Mutating a minibinder against a bacterial flavin reductase-like protein

The target is a flavin reductase-like domain-containing protein with this sequence: MAVKKEISEALHRITHGVYVISTKHNNKINAMTAAWVARASFVPPLVTVAVGKTRYSHDLIKAGGVFAVNILGAEEIKTGKHFGLTTGRNVDKFRDVIYDTKITGSPILKDVIAWLDCKVISHHDTGDHTLFIGEVLDGGMLKDEEPIVYKKEVFFK

The starting binder has this sequence: QDEYYKYIKSVIRDEFSKKGASEKDIEAFLKAFAESDDEDPVDAFAEVAKKYAKKLGLSDDELFWILLAII

Co-folded model of the target and the binder:
């Protein structure tokens, strides 16, 4: 059933940041560019991420139970382009990427402004996505820059 | 699932139209998108976009912002 135009326009008013969600399961790591990240609790510190069920990272996060949120500012758009536009389950997206790991083994990217290393505590089916709720185990600031605020292009038109 | 894929196609069409792509080029893109072997529509978009970006007259930045509309 098609969404009413007025509802669709209202949904586009929900603003987001731009993130790279990384994960690890066994010897496999992956990352994907994402926008649907939000806080869910102060104590314990919880974040949510909605991940499309068709994404390779979806299955890795669900099986591995971990992810990291790599937060982008305007000067890190290249990182977002790389992980968003590089395709293929057999492509090593990390070949030329500097990253670290902390608690979960999820890659912490160098070219981001901040990071959160998370353990999945629950997940919920929302239809075309799974909503993962993660407890923040560790986090840090890397650059003193403002995060990107993503708004649907309706604002610029 | 078919509804999800149809929704993704409609978003792609709308975003390319807003960027001034011709209807002919949009239809060529969407045909290639539908014929992609990739089961993930986001990966299919990125793969086809590499081939069609110049024809559509779109920069990597513009493709990135369209990507954000479908992830």
């Amino acid at each position: 059933m098609a969404v009413k135009k007025e509802i669709s326009e209202a949904l586009h008013r929900i603003t987001h940041g731009v993130y790279v969600i990384s994960t690890k399961h066994n010897n496999k790591i992956n990352a994907m560019t994402a926008a649907w990240v939000a806080r869910a609790s102060f104590v314990p510190p919880l974040v949510t991420v909605a991940v499309g069920k068709t994404r390779y990272s979806h299955d890795l996060i669900k099986a591995g139970g971990v992810f990291a949120v790599n937060i982008l500012g305007a000067e890190e758009i290249k990182t977002g382009k790389h992980f968003g536009l590089t395709t293929g389950r057999n492509v090593d997206k990390f070949r030329d990427v500097i990253y670290d790991t902390k608690i979960t083994g999820s890659p912490i990217l160098k070219d981001v402004i901040a990071w959160l290393d998370c353990k999945v505590i629950s997940h919920h089916d929302t239809g075309d996505h799974t909503l993962f709720i993660g407890e923040v185990l560790d986090g840090g600031m890397l650059k003193d820059e403002e995060p990107i605020v993503y708004k649907k292009e309706v604002f610029f038109k | 699932q078919d509804e999800y894929y149809k929704y993704i196609k409609s978003v792609i069409r709308d975003e390319f139209s807003k960027k001034g792509a011709s209807e002919k080029d949009i239809e060529a893109f969407l045909k290639a998108f539908a014929e992609s072997d990739d089961e993930d529509p986001v990966d299919a978009f990125a793969e086809v976009a590499k081939k069609y970006a110049k024809k559509l007259g779109l920069s990597d930045d513009e493709l990135f912002w369209i990507l954000l509309a479908i992830i």

All structures here are computed, and every change in binding is a prediction, not a measurement.

In the binder, loop residue Asp40 hydrogen-bonds to target Thr54, and both it and Asp43 in helix 3 form salt bridges with target Arg55. Does the p.Asp40Glu, p.Asp43Glu variant bind more tightly than the starting design? No, predicted binding is weaker. Glu40 keeps the same partners, while Glu43 turns to target Gly88 and Lys93. The longer side chains may shift the fit, since binder Pro41 also leaves target Thr54.

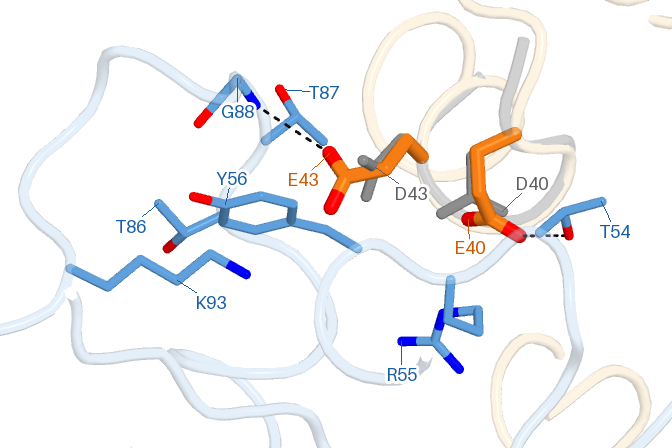
p.Asp40Glu and p.Asp43Glu near target Thr54, Arg55 and Lys93, with old side chains gray, new ones orange and target residues blue. Here and below, any dashes link polar atoms that lie close in one sampled model; some don't hold up in repeat predictions, and the text doesn't count them.

Binder loop residue Glu39 grazes target Thr54, and Phe64 in helix 4 rests against target Thr33, Ile77, Gly80 and Lys81. What do p.Glu39Pro and p.Phe64Leu do to binding? They are predicted to strengthen it, and this becomes the working design. Pro39 meets target Arg89, while Leu64 loses only Thr33. Proline may stiffen the loop, or leucine may seat the helix better.

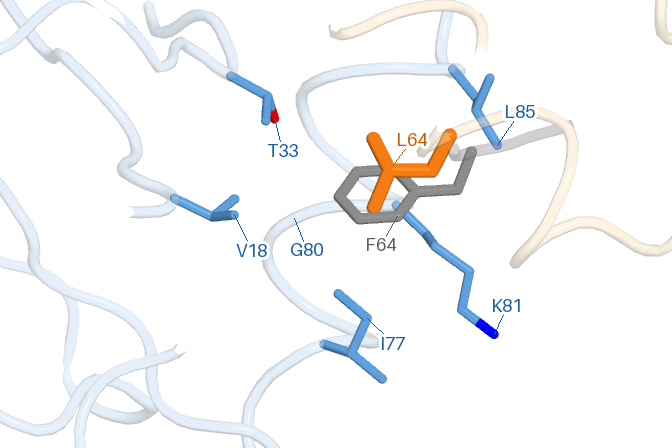
p.Phe64Leu among target Thr33, Ile77, Gly80 and Lys81.

Along binder helix 4, Asp60 touches target Leu85, Trp65 lies on target Ile148 and Tyr150, and Leu67 on target Gly84. With p.Asp60Trp, p.Trp65Met and p.Leu67Asp, does the binder hold on any differently? Yes, its modelled hold is far weaker. Trp60 adds target Lys81, but Met65 retains only Tyr150, and Asp67 puts a charge against Leu85. Losing an aromatic ring and partly burying a carboxylate could both be costly.

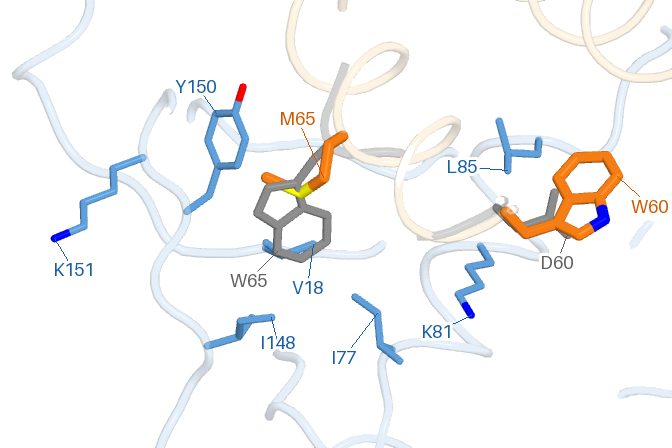
p.Trp65Met and p.Asp60Trp with target Lys81, Leu85, Ile148 and Tyr150.

Binder Glu15 in helix 1 and Asp61 in helix 4 form salt bridges with target Lys152 and Lys81, respectively; binder Glu62 has no steady partner. Do p.Glu15Pro, p.Asp61Asn and p.Glu62Ser strengthen binding? No, predicted binding falls sharply. Pro15 touches target Phe156, Asn61 hydrogen-bonds to Lys81, and Ser62 stays free. Both salt bridges are gone, and proline probably distorts helix 1.

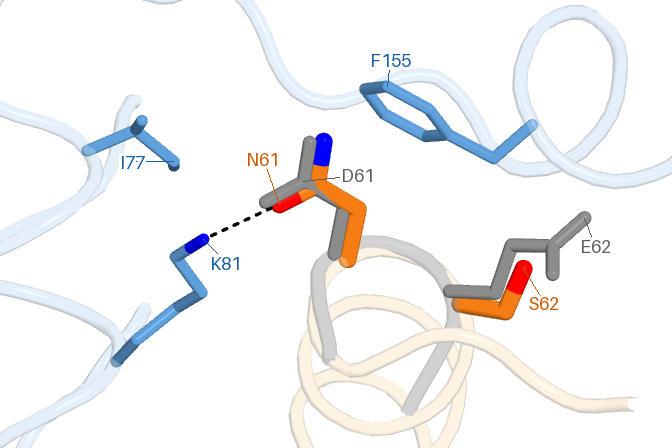
p.Asp61Asn and p.Glu62Ser near target Ile77, Lys81 and Phe155.

Binder Glu47 in helix 3 touches target Thr87, Leu64 sits on target Ile77, Gly80 and Lys81, and Trp65 on target Ile148 and Tyr150. Does the p.Glu47Lys, p.Leu64Phe, p.Trp65Tyr variant bind more tightly than the working design? No, computed binding is essentially unchanged, and the variant is set aside. Lys47 still touches Thr87, Phe64 regains target Thr33, and Tyr65 stays on Tyr150 while hydrogen-bonding to the backbone of target Glu153. Each mutation may be tolerated, or their effects may cancel.

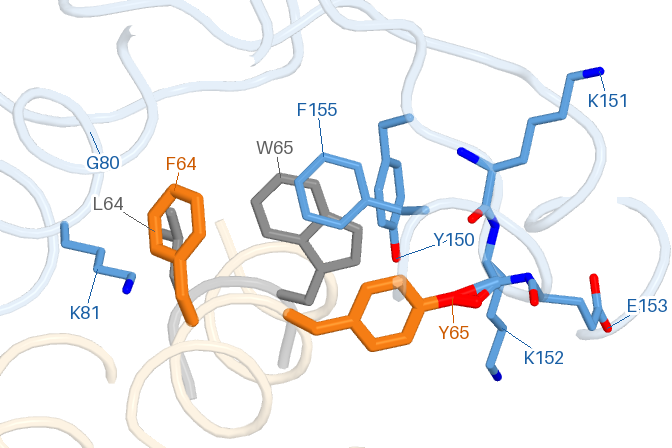
p.Leu64Phe and p.Trp65Tyr with target Gly80, Lys81, Tyr150 and Glu153.

Binder Lys19 in helix 1 touches target Phe156, Asp40 engages target Thr54 and Arg55, and Asp60 meets target Leu85. What do p.Lys19Val, p.Asp40Gln and p.Asp60Trp do to binding? They greatly weaken it in the prediction, which yields no reliable placement of the binder. New contacts therefore cannot be read, though neutralizing Asp40 is one plausible cause.

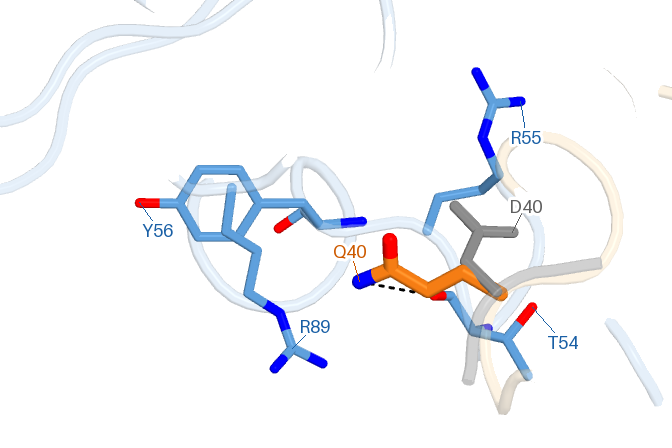
p.Asp40Gln with target Thr54, Arg55, Tyr56 and Arg89.

Binder Tyr4 in helix 1 leans on target Asp128, and Asp40 pairs with target Arg55. With p.Tyr4Phe and p.Asp40Asn, does the binder hold on any differently? Yes, its predicted hold is much weaker, and its position is again uncertain. Asparagine matches aspartate in size but lacks its charge, which hints that the charge matters, although the lost tyrosine hydroxyl could contribute.

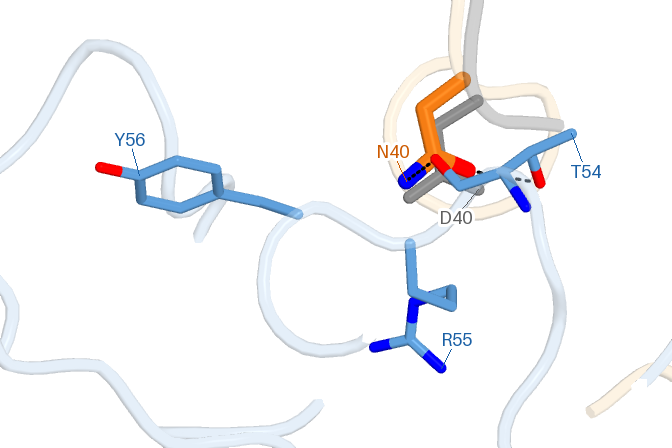
p.Asp40Asn with target Thr54, Arg55 and Tyr56.

Besides Tyr4 on target Asp128, the binder has Lys50 in helix 3 at the edge of target Leu85, Thr86 and Thr87, and Leu67 on target Gly84. Do p.Tyr4Arg, p.Lys50Asp and p.Leu67Asn strengthen binding? No, modelled binding gets far weaker. Arg4 stays on Asp128, Asp50 has no steady partner, and Asn67 touches Leu85 and hydrogen-bonds to the Gly84 backbone. That bond may not repay the loss of leucine's nonpolar surface.

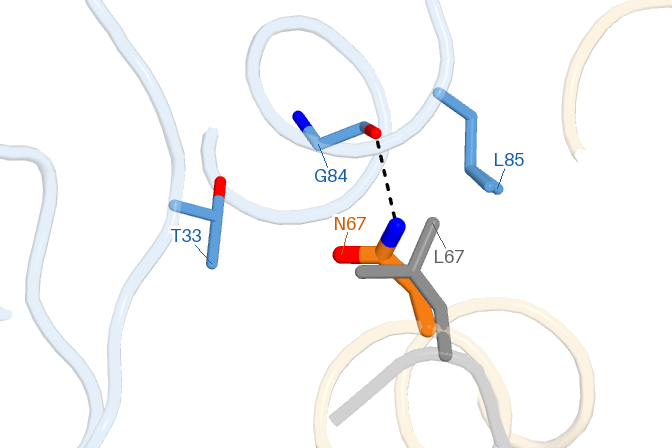
p.Leu67Asn beside target Thr33, Gly84 and Leu85.

Binder Glu3 in helix 1 hydrogen-bonds to the backbone of target Met1, and Ala69 in helix 4 only just reaches target Tyr150. Does the p.Glu3Pro, p.Ala69Leu variant bind more tightly? Yes, it is predicted to, and both mutations join the working design. Pro3 makes no lasting contact, while Leu69 settles against target Tyr150 and Lys152. Leucine probably fills space that alanine left empty, though proline could also help by starting helix 1.

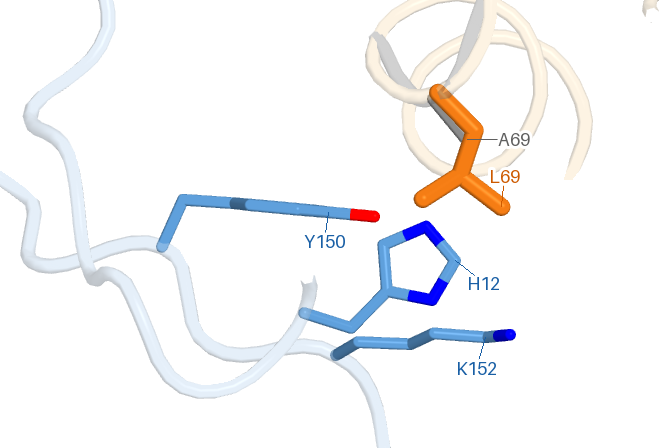
p.Ala69Leu with target His12, Tyr150 and Lys152.

Binder Ala46 in helix 3 sits against target Leu85, and Leu68 in helix 4 against target Val18 and Tyr150. What do p.Ala46Arg and p.Leu68His do to binding? They weaken predicted binding severely. Arg46 hydrogen-bonds to the target backbone at Gly84 and Thr86 but comes close to the positive Arg55 and Lys93. His68 trades Val18 for target Ala35. Charge repulsion and a polar ring in a nonpolar site are both likely penalties.

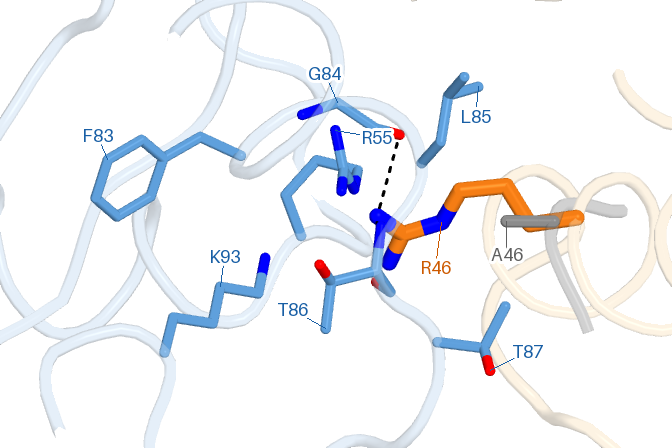
p.Ala46Arg among target Arg55, Gly84, Thr86 and Lys93.

Binder Val42 in helix 3 lies against target Arg55, and Trp65 now covers target Val18 and Tyr150. With p.Val42Glu and p.Trp65Ile, does the binder hold on any differently? Yes, it loses much of its computed hold. Glu42 forms a salt bridge with Arg55, but binder Asp43 loses its own, and Asp40 loses its hydrogen bond to target Thr54. Ile65 shifts toward target Phe155 and Phe156. A third acid may crowd Arg55, and isoleucine may replace a broad ring poorly.

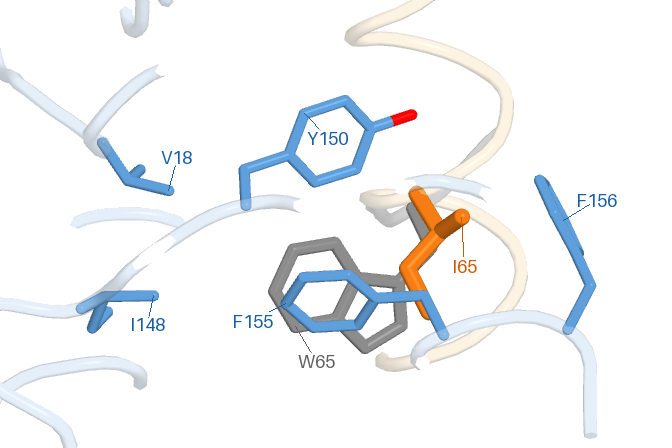
p.Trp65Ile with target Val18, Tyr150, Phe155 and Phe156.

Binder Val42 and Asp43 both meet target Arg55, one by packing and the other by charge. Do p.Val42Ile and p.Asp43Ser strengthen binding? No, predicted binding stays about the same, so neither is kept. Ile42 packs as valine did, while Ser43 hardly reaches Arg55. This salt bridge seems dispensable, unless isoleucine compensates for it.

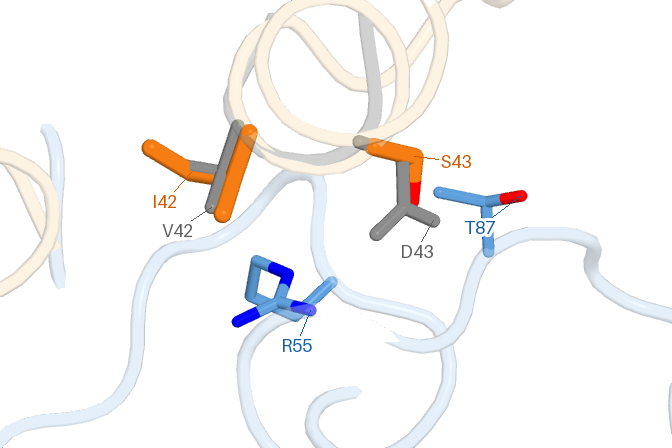
p.Asp43Ser and p.Val42Ile near target Arg55 and Thr87.

Binder Tyr5 in helix 1 has no steady target contact, and Trp65 lies on target Val18 and Tyr150. Terminal Ile71 touches target Ala34, its backbone hydrogen-bonding to target His129. Does the p.Tyr5Glu, p.Trp65Tyr, p.Ile71Gln variant bind more tightly? Yes, modelled binding is tighter, and all three enter the working design. Glu5 stays clear of the target, while Tyr65 nestles among target Tyr150, Lys151, Lys152, Phe155 and Phe156. Gln71 hydrogen-bonds to target Arg55 and the Thr33 backbone. Either set of contacts could explain the gain, but Tyr65 brought no net benefit in different company earlier.

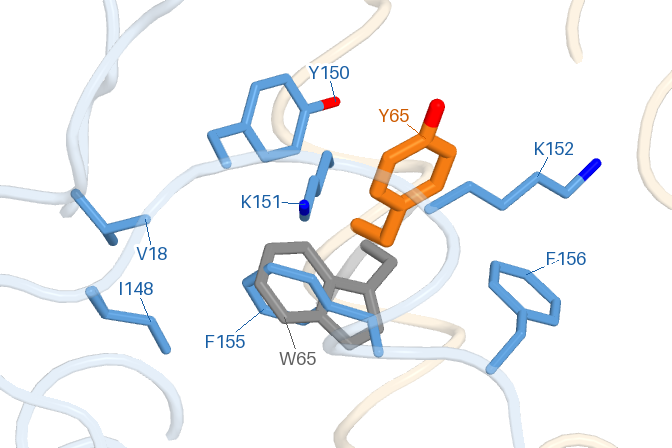
p.Trp65Tyr among target Tyr150, Lys151, Lys152, Phe155 and Phe156.

Binder Pro39 brushes target Thr54 and Arg89, Glu62 now touches target Phe156, and Leu69 touches target His12. What do p.Pro39Lys, p.Glu62Asp and p.Leu69Ala do to binding? They are predicted to weaken it. Lys39 and Asp62 find no steady partners, and Ala69 keeps only a hydrogen bond from its backbone to target Tyr150. The shorter side chains at 62 and 69 probably give up useful packing.

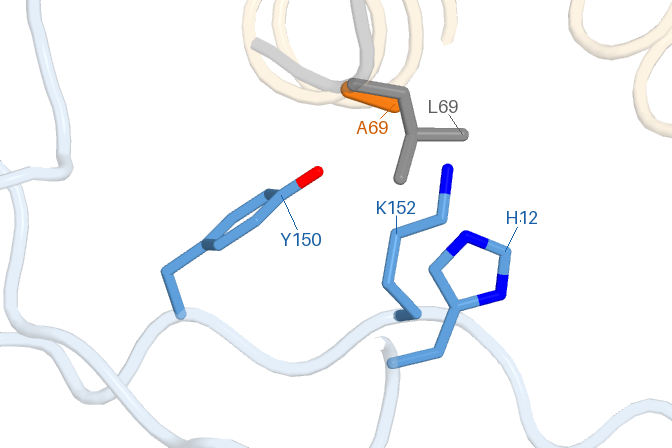
p.Leu69Ala with target His12, Tyr150 and Lys152.

Binder Lys50 now lies along target Leu85 and hydrogen-bonds to its backbone, while Glu62 rests on target Phe156. With p.Lys50Glu and p.Glu62Phe, does the binder hold on any differently? Yes, its predicted hold loosens. Phe62 still touches Phe156, but Glu50 disengages, and binder Glu47 loses a hydrogen bond to target Thr87. Glutamate cannot donate a hydrogen bond as lysine does, which may account for the decline.

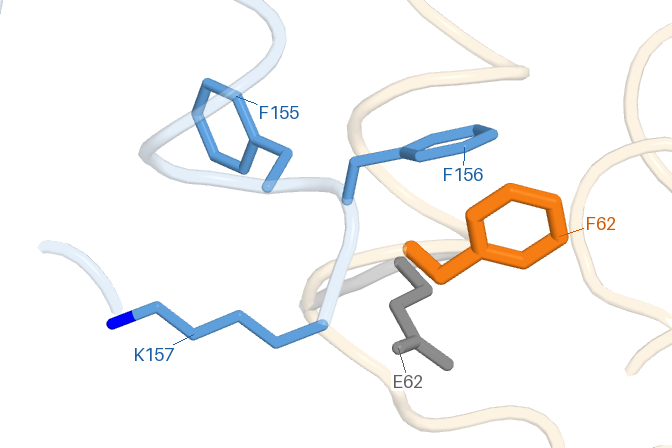
p.Glu62Phe beside target Phe155, Phe156 and Lys157.

Binder Asp43 meets target Arg55 and Thr87, and Tyr65 spans target Tyr150, Lys151, Lys152, Phe155 and Phe156. Do p.Asp43Glu and p.Tyr65Asp strengthen binding? No, computed binding gets weaker. Glu43 again turns to the backbone of target Gly88. Asp65 gains a salt bridge with Lys152 and a hydrogen bond to Tyr150 but leaves both phenylalanines, suggesting that polar bonds do not make up for the ring's packing.

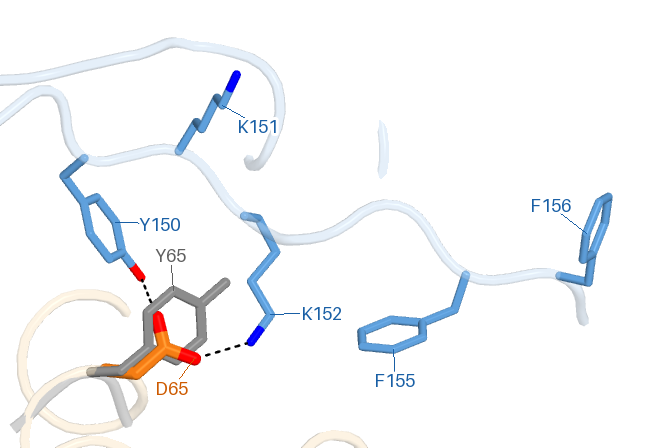
p.Tyr65Asp with target Tyr150, Lys152, Phe155 and Phe156.

Binder Glu47 hydrogen-bonds to target Thr87, Ile66 in helix 4 touches target Phe156, and Leu67 skims target Gly84 and Leu85. Does the p.Glu47Asp, p.Ile66Val, p.Leu67Tyr variant bind more tightly? No, predicted binding is weaker. The shorter Asp47 and Val66 largely lose their partners. Tyr67 hydrogen-bonds to target Arg55 and the Thr33 backbone, but binder Gln71 loses its bond to Thr33, so the ring may merely displace an existing interaction.

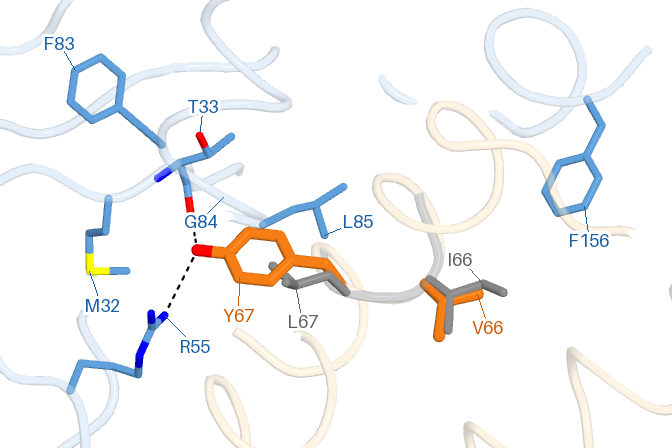
p.Leu67Tyr and p.Ile66Val with target Thr33, Arg55, Gly84 and Phe156.

The best design carries p.Glu3Pro, p.Tyr5Glu, p.Glu39Pro, p.Phe64Leu, p.Trp65Tyr, p.Ala69Leu and p.Ile71Gln. It is predicted to bind far better than the starting design, with a confidently modelled interface. Its sequence is: QDPYEKYIKSVIRDEFSKKGASEKDIEAFLKAFAESDDPDPVDAFAEVAKKYAKKLGLSDDELLYILLLIQ

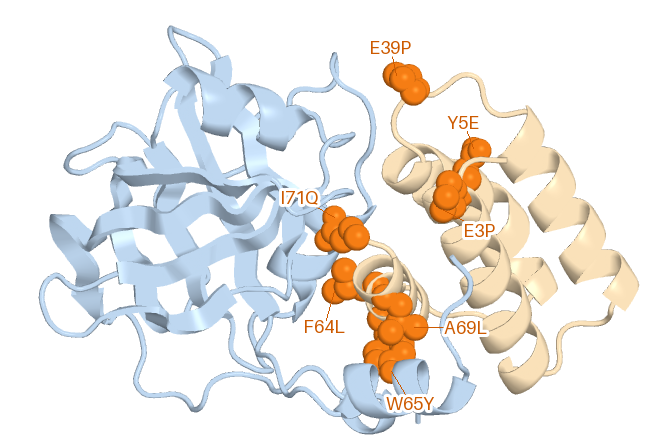
The final complex, with the target pale blue, the binder pale orange and side chains that differ from the start as orange spheres.

Because the mutations always came in groups, preferences at single positions remain inferences. The predictions favor a largely nonpolar face on binder helix 4: leucine at 64 against target Ile77 and Lys81, at 68 against target Val18 and Tyr150, and at 69 against target His12, with leucine also retained at 67. Binder position 65 suits an aromatic ring, with tyrosine fitting between target Tyr150 and Phe156.

Around that core, they favor binder Asp40 at target Thr54 and Arg55, a nonpolar residue at 42, a small one at 46, Lys50 along target Leu85 and Gln71 at target Thr33 and Arg55. Binder Glu15 and Asp61 supply acids for target Lys152 and Lys81. The predictions argue against neutralizing Asp40, placing arginine at 46 near the target's positive charges, putting proline in the middle of helix 1, and trading the ring at 65 or the leucines at 67 and 68 for polar side chains, even when these offer a new hydrogen bond or salt bridge.